Target, the bacterial acyl-coenzyme A thioesterase PaaI: MMASSRANLEFLKRYFARDVFAESCGIELVEASNGTATAVVRIEERHLNGIGIVHGGLLFTLADMAFAAAAHTRGHVSVSVSSTISYIKAGRGKTLLAKAREIARNRRLATYAVDLVDETGEVIAAFQGLAYVKNDPLPDLGE

Starting nanobody, numbered sequentially along the chain: QVQLQESGGGLVQAGGSLRLSCAASGNTSRIRSMGWYRQAPGKEREFVAAIYVAGLITYADSVKGRFTISRDNAKNTVYLQMNSLKPEDTAVYYCASNNARYWGQGTQVTVSS

The predicted pose of the binder on its target:
């Protein structure tokens, strides 16, 4: 009841751990509450594109995880409607963070900004996502 | 497969200290983060602390300043130093890794007044 209807960090970690794609990328949820979330990844060779910088798809996936987690902190199933990413600097760091914050919401729509930063705090990409908020509460994950 | 084994739980008086350990074994090359969660009877399991890639550390607000997480990567072991313990810290403490994908069996910590 409280656990199934409330989106604490433990619950959200379990909920998003079922995303096998994000797990295969090595993405982890670090923080999530009150319309914010942070996700992290350690960059490995398999994440690099053909010219040796961080693959744009990896950056998108990292931002998408933070965006999705932030949206779900409010306790309802949310789905992505649209997302836009701008790649600002070559990603050459070993650890990258995506930091999502809620810009605005109403009953049906919520929008988020996500900054992707390297370990020095330098912004390497900017992401904005629009989520549709469903009436469905978050599911009971059981044990 | 990854196995997590907690140790170091027990009974301690309020104001005291305990140090929990969690050793990972099995396919440890898959382990990225390690951390601690706890569950008191009748309450939701809650996040306590975790150490992530590149040494990033987060703590729940309720334990900041009292608990310290550390990690020995060579031993695939994470530690939770718990100081200034309060009766409210009484719980089963679970080790978990990789975004709470892998879990240990838990170790009981009981803080008496």
């Amino acid at each position: 009841m409280m656990a199934s209807s409330r989106a604490n960090l433990e619950f959200l970690k379990r909920y998003f751990a079922r995303d096998v794609f994000a797990e295969s990328c090595g993405i982890e949820l670090v923080e999530a509450s009150n319309g914010t979330a942070t996700a992290v990844v350690r960059i490995e060779e398999r994440h690099l594109n053909g010219i040796g910088i961080v693959h744009g798809g990896l950056l998108f996936t990292l931002a998408d995880m933070a965006f999705a987690a932030a949206a779900h902190t409010r306790g309802h199933v949310s789905v992505s409607v649209s997302s836009t990413i701008s790649y600002i600097k070559a990603g050459r760091g070993k650890t990258l963070l995506a930091k999502a914050r809620e810009i605005a919401r109403n009953r049906r729509l919520a929008t988020y900004a996500v900054d992707l930063v390297d370990e020095t705090g330098e912004v390497i990409a900017a992401f904005q996502g629009l989520a549709y908020v469903k009436n469905d509460p978050l599911p009971d994950l059981g044990e | 497969q990854v196995q997590l084994q907690e140790s170091g739980g027990g009974l301690v008086q309020a104001g005291g200290s305990l140090r929990l350990s969690c050793a990972a074994s099995g396919n440890t090359s898959r382990i990225r983060s390690m951390g601690w969660y706890r569950q008191a009877p009748g309450k939701e399991r809650e996040f306590v602390a975790a150490i992530y890639v590149a040494g990033l550390i987060t703590y729940a607000d309720s334990v900041k300043g009292r608990f310290t997480i550390s990690r020995d990567n060579a031993k695939n072991t994470v530690y939770l130093q718990m100081n200034s313990l309060k009766p409210e810290d009484t719980a089963v403490y679970y080790c978990a890794s990789n975004n709470a994908r892998y879990w240990g069996q838990g170790t009981q910590v009981t803080v008496s007044s």

The site combines a helical face of PaaI, carrying L9, E10, K13 and R14, with a strand carrying E28, L29 and V30. Target E23 and G26 lie at one side, and V40, R42 and T95 extend the strand surface. The nanobody's framework lies against the helix, while its CDR loops meet the strands. All structures here are computed, and every effect on binding is a prediction drawn from them, not a measurement.

The first step is S33A in CDR1, and predicted affinity turns out much lower. Binder S33 hydrogen-bonds to target E28 through both its side chain and its backbone. Alanine removes only the hydroxyl, yet the variant finds no reliable binding pose, which suggests that this small donor matters to the acidic side chain opposite.

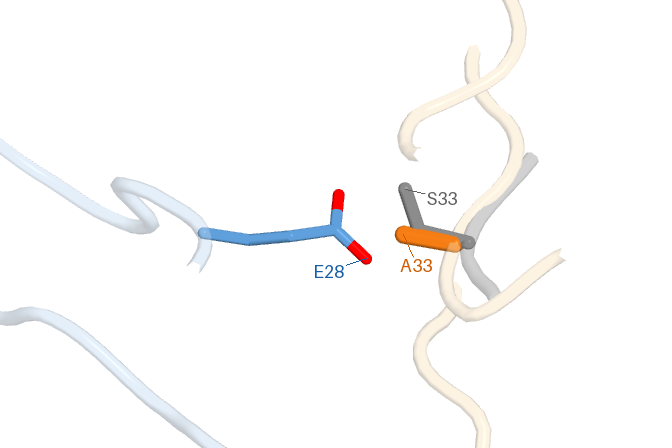
S33A overlaid on the earlier pose beside target E28, with the old side chain gray, the new one orange and target residues blue. These views use one predicted model apiece and draw its polar contacts as dashes; the text goes by what most predictions agree on, which may be fewer bonds.

In this model, R32W in CDR1 together with Y52L in CDR2 appears to leave the binder far worse at binding. Binder R32 forms salt bridges with target E23 and E28 and a hydrogen bond to the G26 backbone. Binder Y52 hydrogen-bonds to target K13 and the V30 backbone. The pair gives up both a charge and a hydroxyl, and no dependable pose remains to apportion the loss.

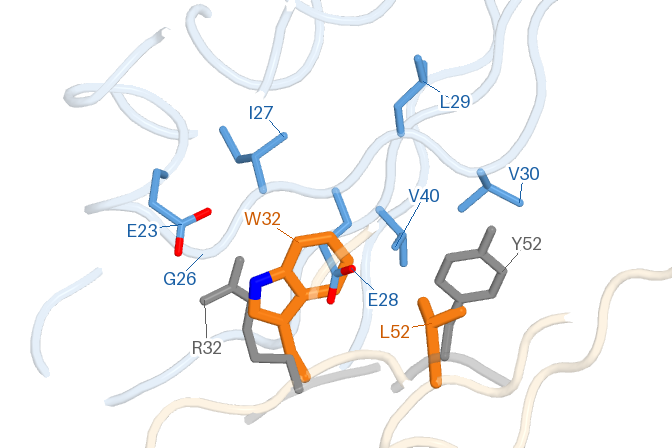
R32W and Y52L overlaid on the earlier pose near target E23, G26, E28 and V30.

What S33L does to predicted binding, relative to the running best, is reduce it sharply. Leucine puts a bulky hydrocarbon where serine bonds to target E28, and the complex becomes uncertain. Since alanine fares similarly, the missing hydroxyl is a likelier common cause than size.

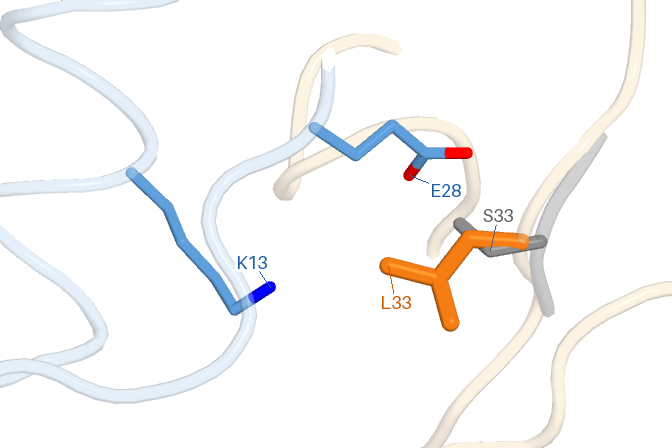
S33L overlaid on the earlier pose near target K13 and E28.

With N99L in CDR3, modelled binding suffers badly. Binder N99 sits against target K13, E28 and L29, bonding to E28 through its own backbone and to the L29 backbone through its amide. Leucine is similar in size but cannot satisfy a strand's polar edge, which may be why no clear pose emerges.

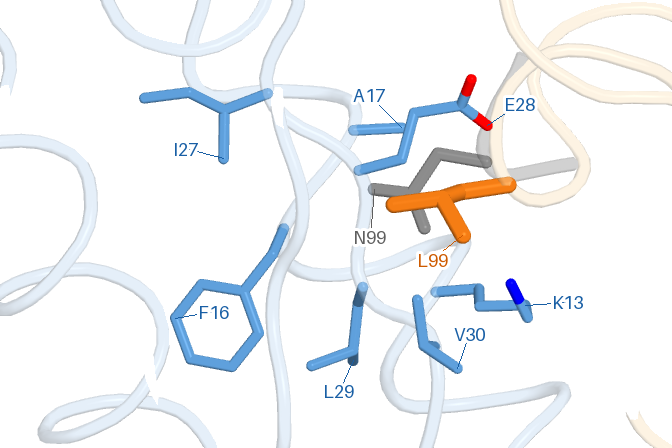
N99L overlaid on the earlier pose among target K13, E28, L29 and V30.

Predicted affinity following R32L turns out far lower. Leucine can offer neither salt bridges to target E23 and E28 nor a hydrogen bond to G26, and the model cannot place the variant with confidence. This acidic corner seems to need more than a hydrophobic contact.

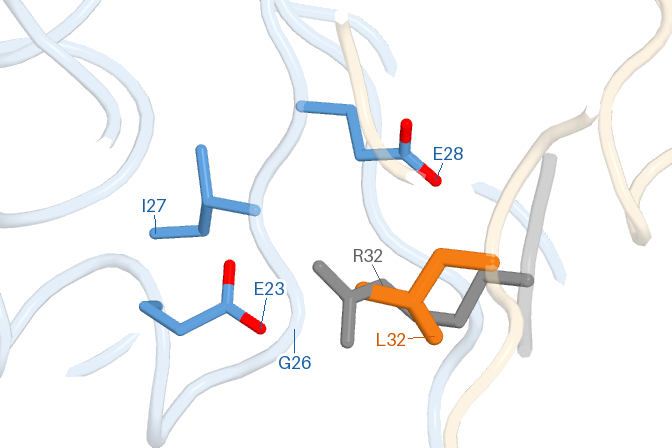
R32L overlaid on the earlier pose near target E23, G26 and E28.

N98L, in CDR3, appears in this model to leave the binder much weaker. Binder N98 only grazes target E23 and E28, so its contacts do not explain why the pose becomes unreliable. It may help shape the loop that presents N99. The starting design remains the running best.

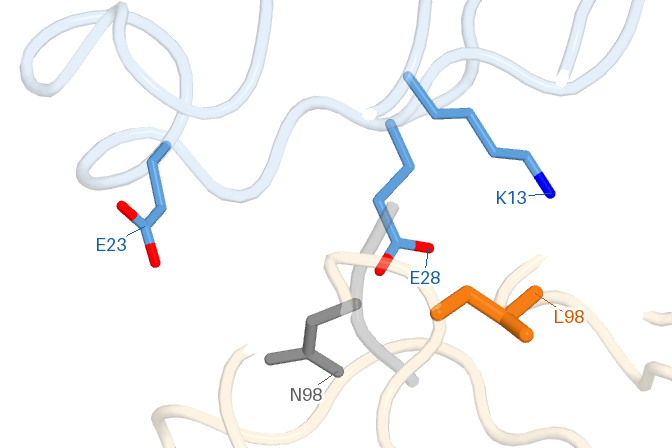
N98L near target K13, E23 and E28.

The predicted effect of G55D in CDR2 is to improve binding. Neither glycine nor aspartate makes lasting contact with the target, so any benefit is presumably indirect. Elsewhere, binder Y37 gains a hydrogen bond to target E10 and binder F47 moves against that residue. Y37 loses its contact with target K13, and binder R32 loses its bonds to G26 and E28. These mixed shifts offer no clear explanation. G55D is carried forward.

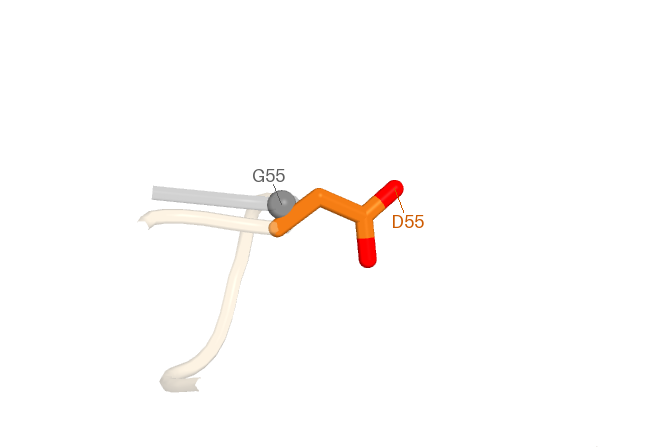
G55D, with no target residue close enough to draw.

With V53P in CDR2 and A100V in CDR3, predicted binding improves greatly. Binder V53 touches target V40 and R42, whereas proline keeps only R42 and may stiffen the loop. Binder A100 has no stable contact in the running best, but valine rests against target K13 and R14, whose long hydrocarbon stems can accommodate a small nonpolar group.

In the framework, R45 gains a salt bridge with target E10, though it also nears the like-charged R14, and F47 shifts from target E10 to L9. The hydrogen bonds from binder Y37 to E10 and from the S33 backbone to E28 are lost. Neither mutation can be credited alone, and both enter the running best.

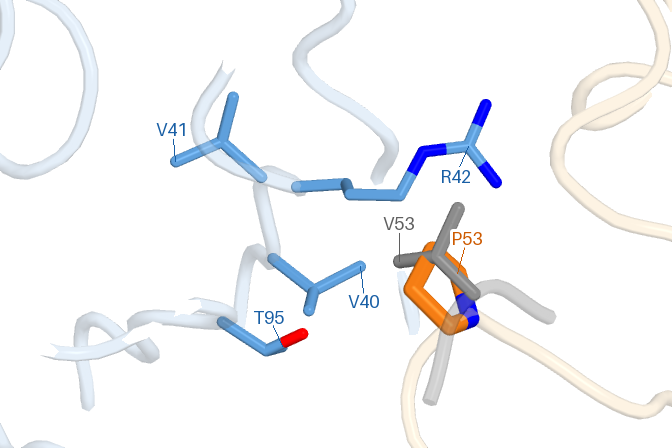
V53P near target V40, R42 and T95.

Computed affinity following S29D in CDR1 turns out about the same. Neither residue holds a contact with the target, and a new hydrogen bond from binder E44 to target S5 brings no evident benefit. The mutation is not kept.

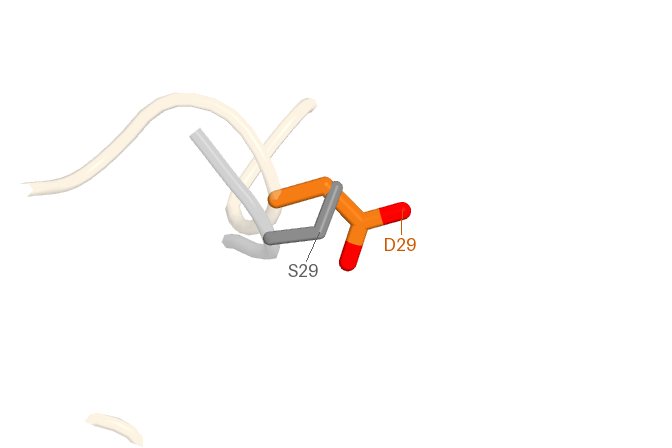
S29D, with no target residue close enough to draw.

In this model, L56M in CDR2 with V100E appears to make the binder much worse. Methionine extends leucine's contact with target V30 to V40 and L97, while glutamate forms a salt bridge with target K13 but gives up valine's contact with R14. Binder Y37 loses a hydrogen bond to K13, and binder T58 loses contact with target E31. Glutamate may compete for the lysine, but the two mutations cannot be separated. Attractive new contacts do not guarantee a better prediction.

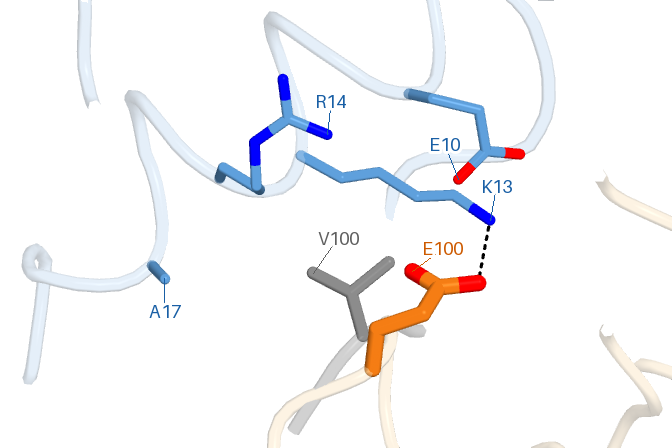
V100E near target E10, K13, R14 and A17.

Relative to the running best, Y52E greatly reduces predicted binding. The tyrosine's ring now covers target V30 and V40, alongside its hydrogen bonds to K13 and the V30 backbone. Glutamate could in principle pair with the lysine, but it brings a charge to the valines, and no convincing pose results. The position probably needs nonpolar surface as well as a polar tip.

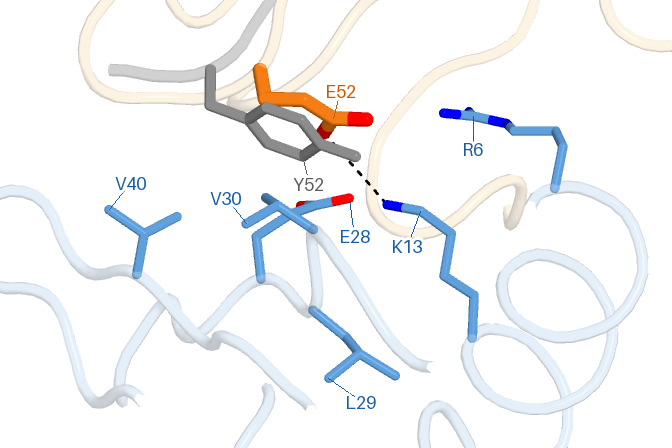
Y52E near target K13, V30 and V40.

With V100Y, modelled binding suffers heavily. Tyrosine keeps contact with target K13 and hydrogen-bonds to E10, but leaves R14. The binder loses the bond from Y37 to K13 and the contact from F47 to L9, while its S29 and I31 backbones reach target R42 and its P53 meets V40. These scattered changes suggest that the large ring tilts the nanobody away from the helix.

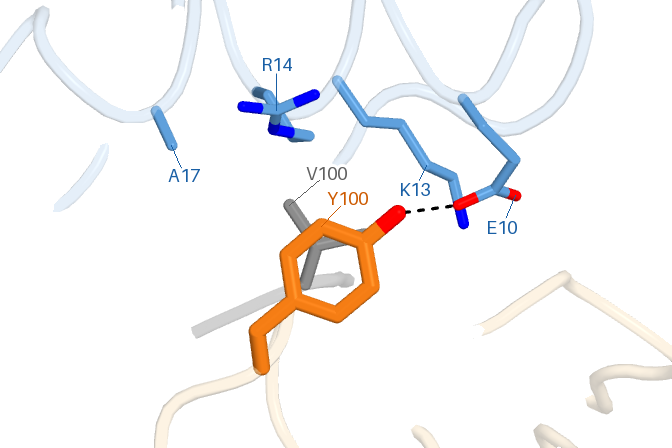
V100Y near target E10, K13, R14 and A17.

Predicted affinity following S33V with Y52F turns out much lower. Each mutation removes a hydroxyl, one serving target E28 and the other K13 and the V30 backbone, and the pose is left uncertain. Given the earlier results at binder position 33, S33V could account for this alone, so phenylalanine's own effect is unknown.

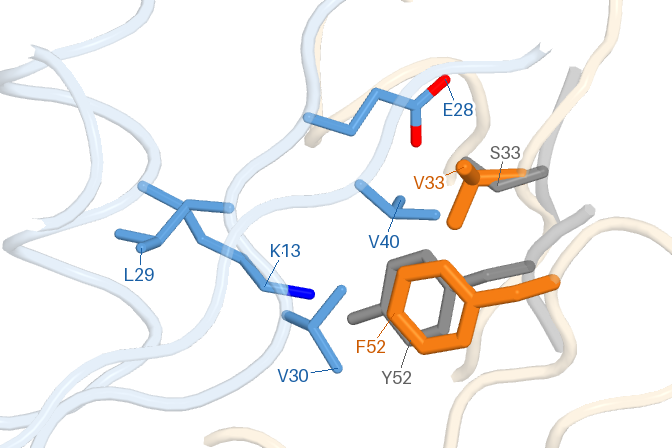
S33V and Y52F overlaid on the earlier pose near target K13, E28, V30 and V40.

I31F in CDR1 with L56Q appears to leave the binder far worse in this model. Binder I31 merely brushes target R42, while binder L56 lies against target V30. Glutamine is a poorer chemical match for valine, and phenylalanine might distort CDR1. With no trustworthy pose, either could be responsible.

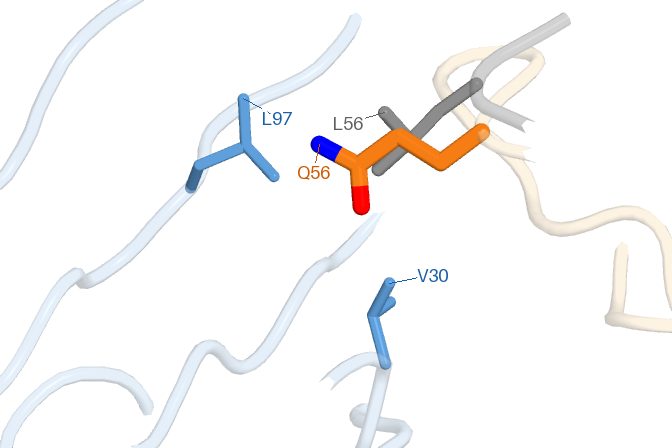
L56Q near target V30 and L97.

What R32M with P53L does to predicted binding is cut it steeply. Methionine keeps much of arginine's reach but has no charge for target E23 and E28, and leucine replaces the rigid ring beside target R42. The model settles on no firm pose. The result echoes R32L and says little about P53L alone.

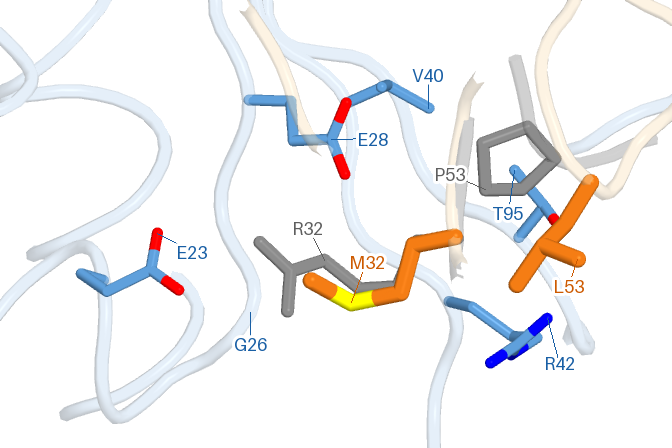
R32M and P53L overlaid on the earlier pose near target E23, E28, V40 and R42.

With S33G, computed binding suffers greatly. This variant does hold a pose, with a backbone hydrogen bond to target E28 in place of the side-chain one. Binder N99 gains a bond to the target I27 backbone and W103 meets E10, but Y37 loses its bond to K13 and F47 leaves L9. A backbone bond apparently cannot stand in for the serine hydroxyl.

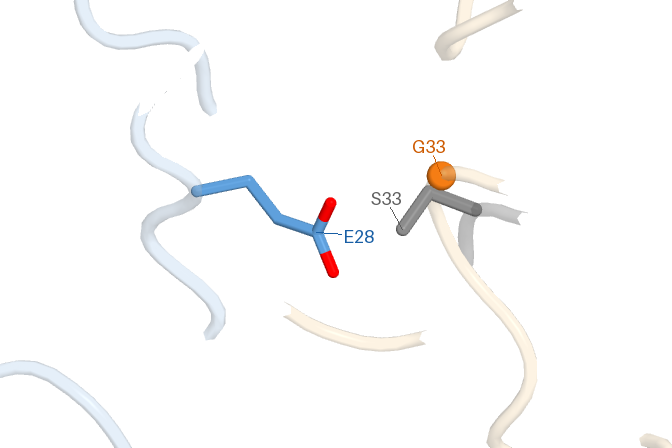
S33G beside target E28.

Predicted affinity following R32W, now on its own, turns out far lower. Tryptophan has a hydrogen-bond donor but no charge to answer target E23 and E28, and the pose is again unreliable. Every replacement tried here is neutral, which points to the salt bridges as the likely need.

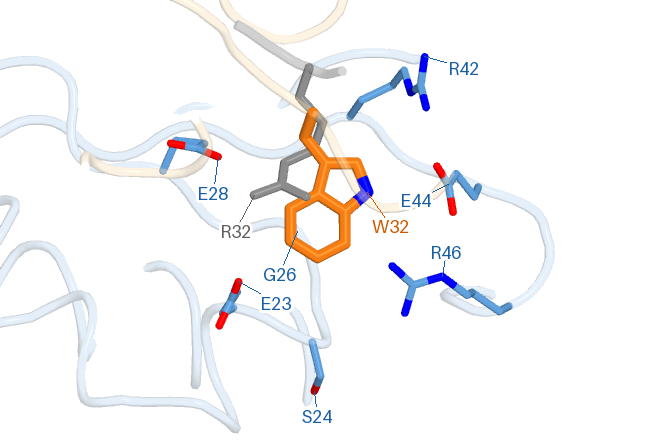
R32W near target E23, G26, E28 and R42.

In this model, A54G in CDR2 appears to leave the binder better at binding. Alanine's methyl rests on target T95, which glycine hardly reaches, so the contacts do not explain the gain. Glycine may ease the turn between binder P53 and D55. The mutation is kept.

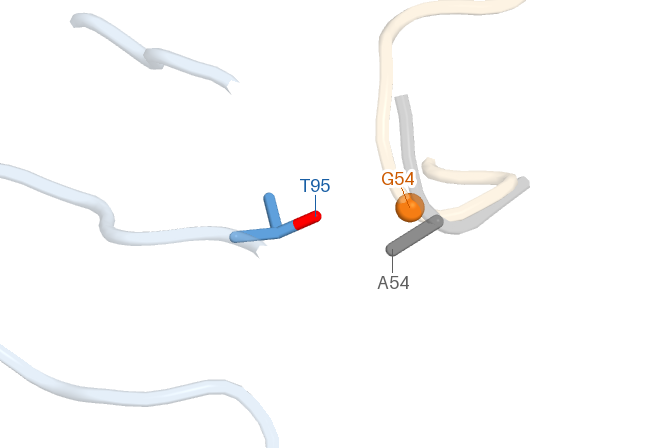
A54G beside target T95.

The best design overall carries V53P, A54G, G55D and A100V. It has a confidently modelled interface and is predicted to bind far better than the start.

Final sequence: QVQLQESGGGLVQAGGSLRLSCAASGNTSRIRSMGWYRQAPGKEREFVAAIYPGDLITYADSVKGRFTISRDNAKNTVYLQMNSLKPEDTAVYYCASNNVRYWGQGTQVTVSS

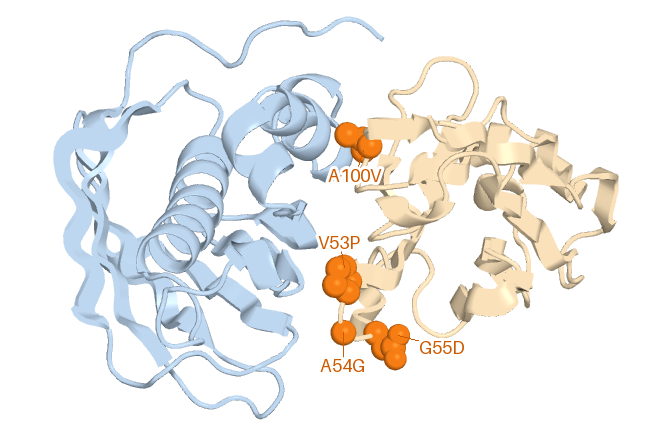
The final complex, with the target pale blue, the binder pale orange and side chains that differ from the start as orange spheres.

The predictions favor a polar core around target E23, E28 and the adjoining strand edge. That means a positive arginine at binder position 32, a small hydroxyl at 33 and an amide at 99, with N98 retained beside it. They favor tyrosine at 52, covering target V30 and V40 while bonding to K13, and compact valine over bulky tyrosine at 100, against target K13 and R14. In CDR2 they favor proline, glycine and aspartate at 53 to 55, perhaps for loop shape, with L56 left against target V30.

Binder Y37, R45 and F47 hold the target helix in the final model, and R101 pairs with target E23, though none is tested by mutation. The predictions argue against trading the polar anchors for hydrophobic side chains, placing an acid at 52, or counting a new contact as a gain when it unsettles those already around target K13.